# Side-chain changes in a nanobody against a cofactor biosynthesis domain

The target is a bacterial protein containing a dinitrogenase iron-molybdenum cofactor biosynthesis domain. Its binding site consists of an exposed beta strand, part of a neighbouring strand and the loops around them.

Target sequence: MNIAISAAGPTLDSPVFDEFRRTPFLLIVNVDTMECTSIPHAAHEGSDTALADTVLEHRCEALITGKIGEEAFKILADDHVTRYVGSGLTAGMALEAMEARSLKLIRNPDGSDECNENHHEVEELQVCSGHTH

The binder is a nanobody (VHH) of 123 residues, which starts as: EVQLLESGGGEVQPGGSLRLSCAASGFTLSSYVMSWYRQAPGKQREWVSTIDPEGITFYAESVKGRFTISRDNAKNTLYLQMSSLRAEDTAVYYCARGTRNYILSPNSPSAVWGQGTLVTVKP

Residues are numbered sequentially along each chain, without an antibody numbering scheme. All structures and binding effects described here come from computation, and none has been measured.

On the target, the exposed strand runs from Cys36 to Pro40, with Phe25 nearby and loops carrying Gly9, Pro10, Pro24, His41 and Ala42. The starting binder meets this surface with framework Trp47, CDR2 residues Ile56 and Phe58, and CDR3 residues Tyr102 and Ile103. Each variant is compared with the parent sequence, meaning the best design up to that point.

## S105V

How does the S105V variant bind compared with the parent sequence? It is predicted to bind far more weakly. Ser105, in the binder's CDR3, only grazes target Cys36, yet with valine there the binder cannot be placed reliably. So light a contact does not explain the loss, though a branched, nonpolar side chain may disturb the loop's shape.

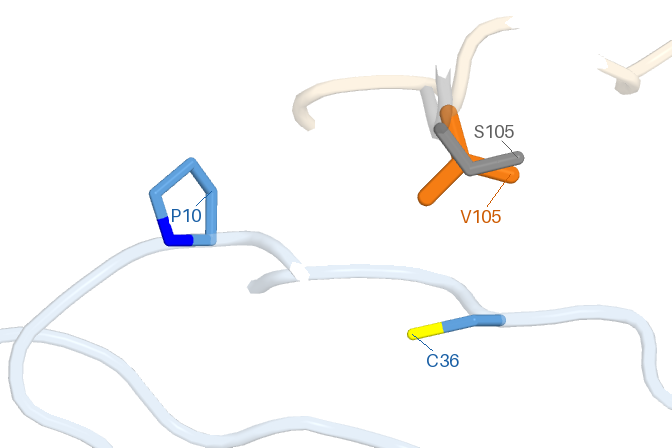
S105V is shown near target Pro10 and Cys36, with the old side chain gray, the new one orange and target residues blue. These views use one predicted model apiece and draw its polar contacts as dashes; only those that persist from model to model count as bonds in the text.

## F58V

How does F58V change affinity for the target? It is expected to lower it sharply. The binder's Phe58 lies against target Phe25, Pro40 and His41, and the variant has no dependable binding geometry. Valine is hydrophobic too, but probably too short to span this patch of rings.

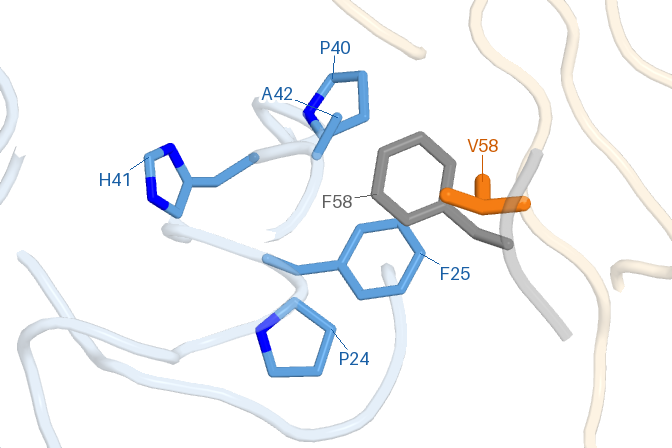
F58V is shown with target Pro24, Phe25, Pro40, His41 and Ala42.

## F58M+S105W

Does F58M+S105W leave the target bound more firmly? No, the prediction is much less firmly, with no convincing complex. Methionine lacks the flat face that binder Phe58 offers target Phe25, Pro40 and His41, while tryptophan adds bulk where binder Ser105 brushes target Cys36. Either change could be responsible.

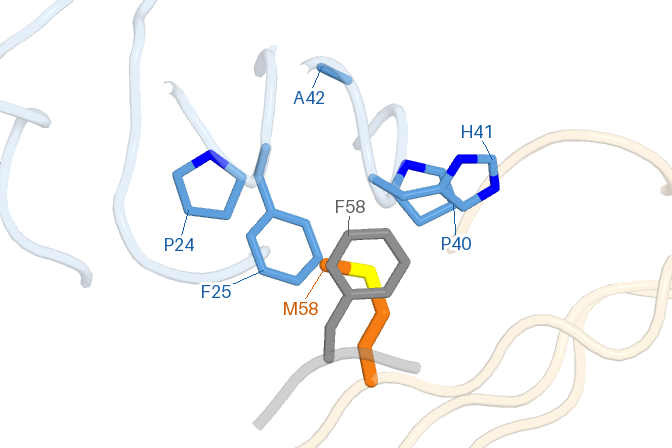
F58M is shown among target Pro24, Phe25, Pro40 and His41.

## Y102P+I103V

Which direction does binding move with Y102P+I103V? Steeply downward, in the model. In the parent sequence, Tyr102 rests on target Ile39 and hydrogen-bonds to target His58. Binder Ile103 contacts target Pro10 and Phe25 and pairs backbone to backbone with target Ser38.

The variant finds no clear position on the target. Proline restricts the backbone and might spoil the pairing next door, but this comparison cannot separate the two changes.

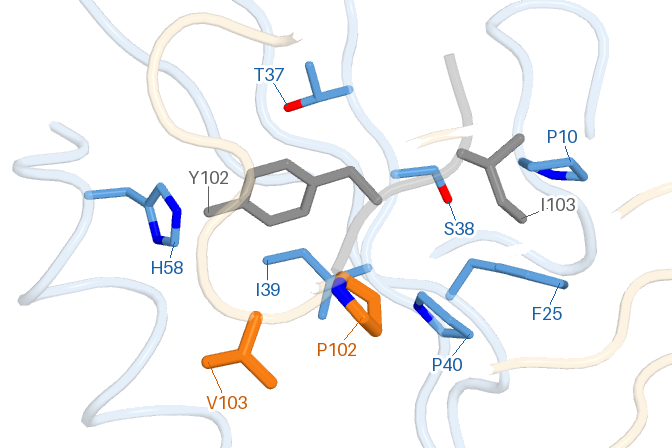
Y102P+I103V is laid onto the parent sequence's pose beside target Pro10, Phe25, Ser38, Ile39 and His58.

## I56M+N101L+Y102S

How does I56M+N101L+Y102S compare with the parent sequence? It is predicted to bind more tightly, and it becomes the new parent sequence. Binder Met56 sits against target Ala42, as isoleucine does, and Leu101 in CDR3 remains peripheral, near target Ile39 and Pro40. Ser102 gives up tyrosine's packing on target Ile39 and its hydrogen bond to target His58, and merely skims the strand. Binder Trp47 also loses its contact with target Gly9.

These lost contacts do not explain a gain, and no single change can take the credit. The bond to His58 does appear dispensable.

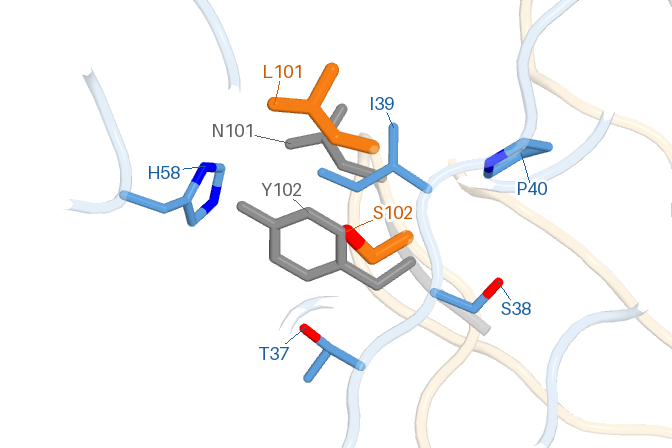
N101L+Y102S is shown beside target Thr37 to Pro40 and His58.

## L101H+S102Y

What does L101H+S102Y do to affinity? It lowers the computed affinity. Binder His101, like leucine, has only glancing contact with the strand, while Tyr102 regains target Ile39 and the hydrogen bond to target His58. Restoring those contacts is not enough. The loop may prefer leucine at 101, a smaller residue at 102, or both.

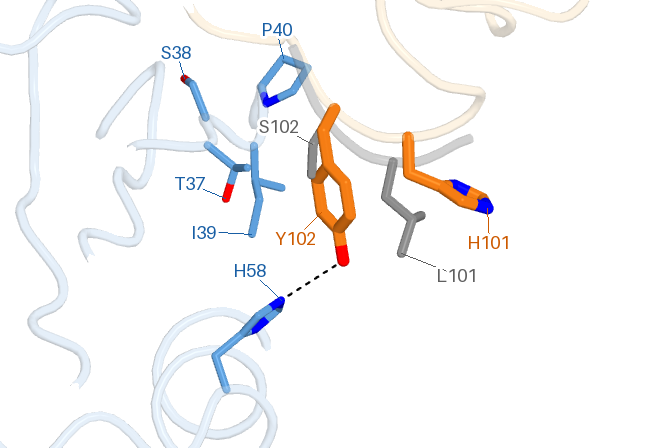
L101H+S102Y is shown with target Thr37 to Pro40 and His58.

## F58R

Is the target held more firmly with F58R? No, it is predicted to be held far less firmly. The packing of binder Phe58 against target Phe25, Pro40 and His41 gives way to an uncertain placement of the whole binder. Arginine has the reach that valine lacks, but its charge probably suits this largely nonpolar patch poorly.

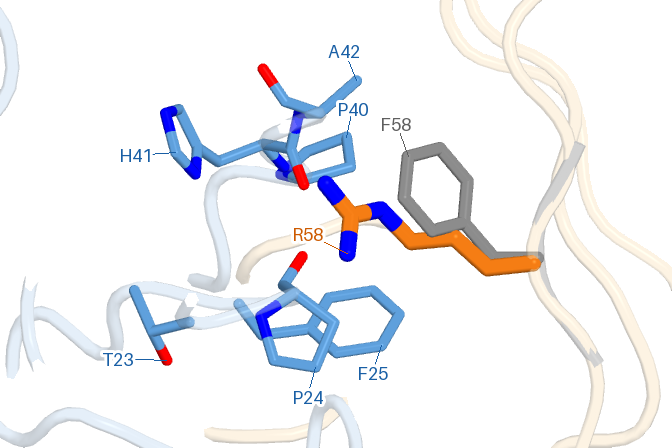
F58R is overlaid on the parent sequence's pose near target Pro24, Phe25, Pro40 and His41.

## S102D+L104Q

Which way does S102D+L104Q move binding? Modelled binding falls a long way, and no reliable complex emerges. In the parent sequence's CDR3, Ser102 skims target Thr37 to Pro40, and Leu104 just reaches target Thr37. Aspartate may be costly to shield from water against the strand, or leucine may help support the loop. Neither idea is tested alone.

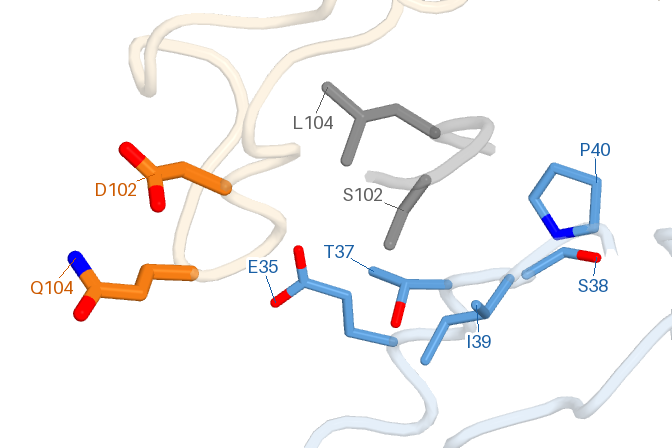
S102D+L104Q is laid onto the parent sequence's pose beside target Glu35 and Thr37 to Pro40.

## S102Y+I103L+L104S

How well does S102Y+I103L+L104S bind relative to the parent sequence? It is computed to bind much more weakly, with no trustworthy arrangement on the target. Leucine moves the side-chain branch at binder position 103, where isoleucine meets target Pro10 and Phe25 and pairs with target Ser38. The lightly contacting neighbours change too, one growing and one turning polar, so the cause is unresolved.

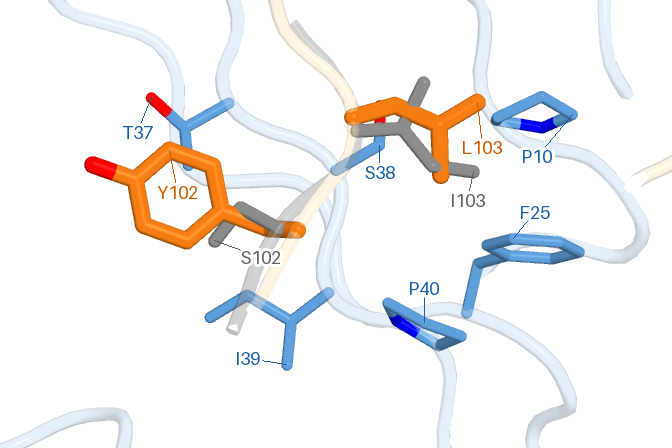
S102Y+I103L is shown with target Pro10, Phe25 and Thr37 to Pro40.

## I103V

How does I103V alone change affinity? It raises predicted affinity greatly, and this variant becomes the parent sequence. Binder Val103 loses isoleucine's contact with target Phe25 but keeps target Pro10 and the backbone pairing with target Ser38, to which its backbone makes a further hydrogen bond. Elsewhere, binder Trp47 regains target Gly9, binder Phe58 reaches target Pro24, and binder Ser105 forms a backbone hydrogen bond with target Cys36.

Valine keeps the beta branching that favors an extended strand, and being one carbon smaller may let the binder sit closer. This casts suspicion on proline in Y102P+I103V, although that variant has a different background.

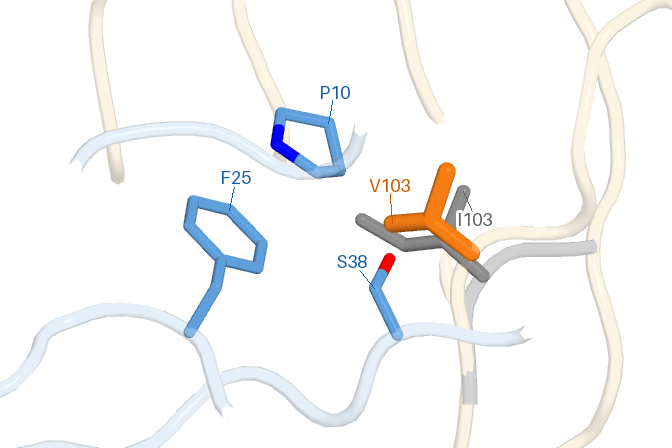
I103V is shown against target Pro10, Phe25 and Ser38.

## S102T

Does S102T give a firmer hold on the target? No, the modelled hold is about as firm, so the parent sequence stays. Binder Thr102 packs against target Thr37 and Ser38, which serine only brushes, while binder Val103 loses its additional hydrogen bond to Ser38. The gain and loss may offset each other.

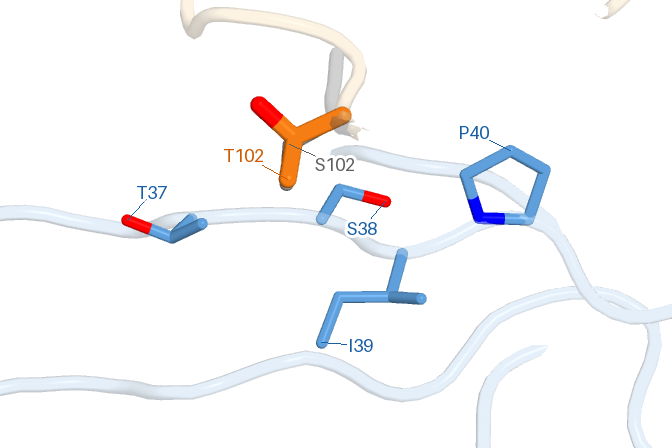
S102T is shown along target Thr37 to Pro40.

## L101I+L104D+S105V

Where does binding go with L101I+L104D+S105V? Downward, by prediction. Binder Ile101 stays marginal, and Asp104 loses leucine's light touch on target Cys36 and Thr37. Val105 grazes target Pro10, Cys36 and Ser38 but lacks serine's backbone bond to Cys36, and binder Val103 loses its additional bond to Ser38. Looser strand pairing is a plausible cause and would fit the earlier S105V result, though the three changes are not separated.

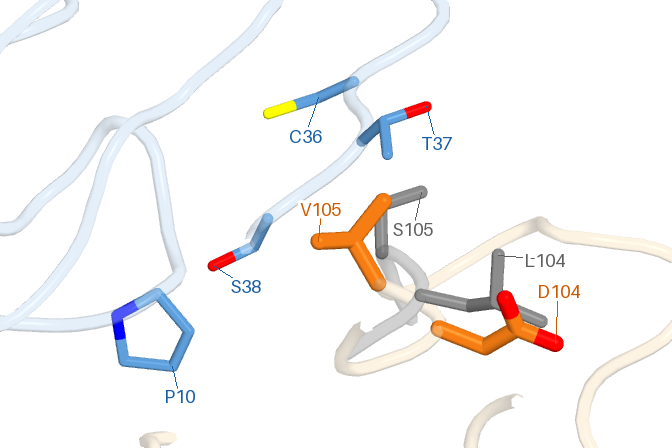
L104D+S105V is shown near target Pro10, Cys36, Thr37 and Ser38.

## V33I

What effect does V33I have on affinity? It is expected to lower it. Position 33, in the binder's CDR1, contacts target Pro40 with either side chain, but binder Val103 again loses its additional bond to target Ser38. S102T loses that bond with little effect, so the contacts do not fully explain this outcome. The larger side chain may crowd the fit around Pro40.

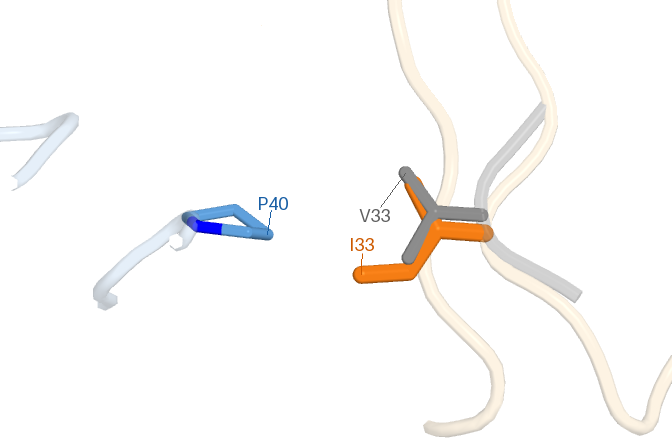
V33I is shown beside target Pro40.

## M56W

How does the M56W variant bind next to the parent sequence? It is predicted to bind about equally well, and methionine is retained. Binder Trp56 keeps the contact with target Ala42 and extends to target His44, while binder Val103 loses its additional bond to target Ser38. This edge of the site seems to accept bulk without rewarding it.

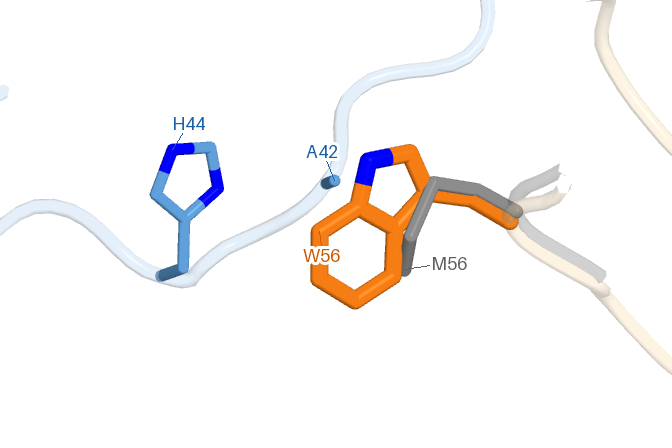
M56W is shown with target Ala42 and His44.

## D52T+S102T

Does D52T+S102T leave the target more firmly bound? Yes, the prediction is more firmly, and both changes enter the parent sequence. In the binder's CDR2, Thr52 settles against target Pro40, which aspartate hardly reaches, and in CDR3 Thr102 lies on target Thr37 and Ser38. The gain comes although binder Val33 leaves target Pro40, Val103 loses its additional bond to target Ser38, and Ser105 loses its backbone bond to target Cys36.

Because S102T alone is roughly neutral in the same background, D52T is the likely source, possibly in concert with it. Replacing a charge with a small, methyl-bearing side chain plausibly suits proline's nonpolar ring.

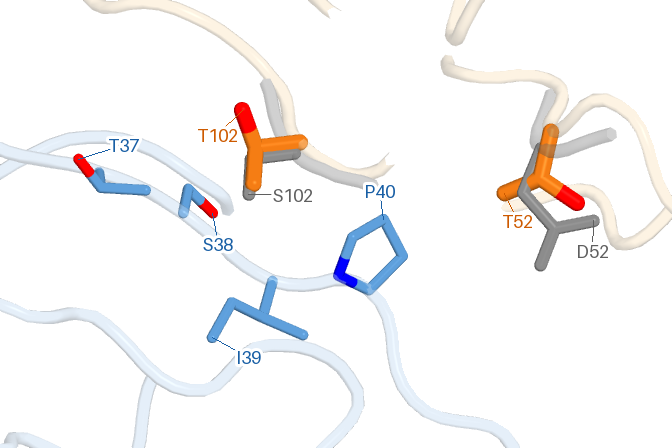
D52T+S102T is shown along target Thr37 to Pro40.

## T52W

In which direction does T52W take binding? Far downward, as computed, so threonine stays. Binder Thr52 fits against target Pro40, whereas the tryptophan variant has no well-defined docking. Its large ring system probably finds too little room there.

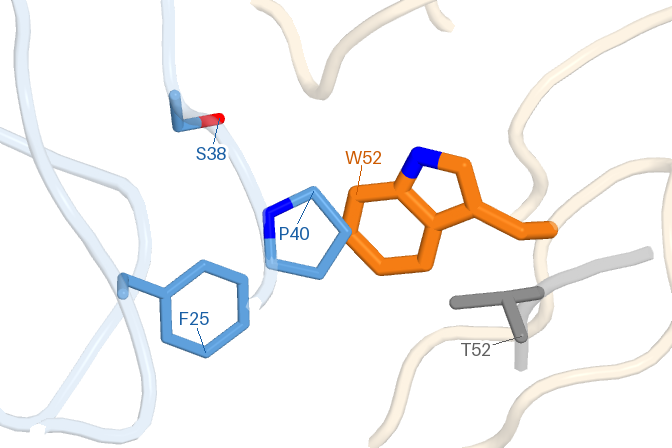
T52W is shown near target Phe25, Ser38 and Pro40.

## The resulting design and the target's preferences

The best design carries D52T+I56M+N101L+Y102T+I103V relative to the start. It is predicted to bind far better than the start, through a confidently modelled interface.

Its sequence is: EVQLLESGGGEVQPGGSLRLSCAASGFTLSSYVMSWYRQAPGKQREWVSTITPEGMTFYAESVKGRFTISRDNAKNTLYLQMSSLRAEDTAVYYCARGTRLTVLSPNSPSAVWGQGTLVTVKP

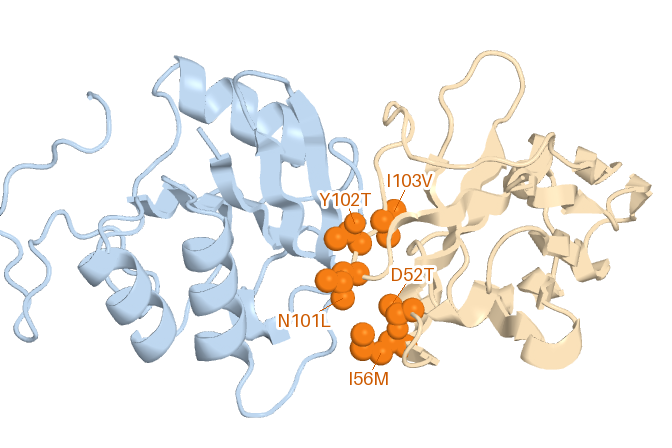
The whole final complex is shown with the target pale blue, the binder pale orange and the side chains that differ from the start as orange spheres.

The predictions favor a binder that pairs its CDR3 backbone with target Ser38 and keeps the side chains there compact. Valine at binder position 103, against target Pro10, gives the clearest single gain, and serine or threonine suits position 102 beside the strand.

Around that pairing, they favor closely fitted, mostly nonpolar packing. Binder Phe58 covers target Pro24, Phe25, Pro40 and His41, and a small, uncharged Thr52 meets Pro40. Position 56 accepts methionine or tryptophan against target Ala42. Framework Trp47 covers target Gly9, Pro10 and Phe25, though no variant tests it.

The predictions disfavor trading the binder's ring at 58 for a short or charged side chain, enlarging 33 to isoleucine or 52 to tryptophan, and placing valine at 105. Proline, aspartate or tyrosine at 102 and polar replacements for Leu104 also look unfavorable, but that evidence comes only from combined changes.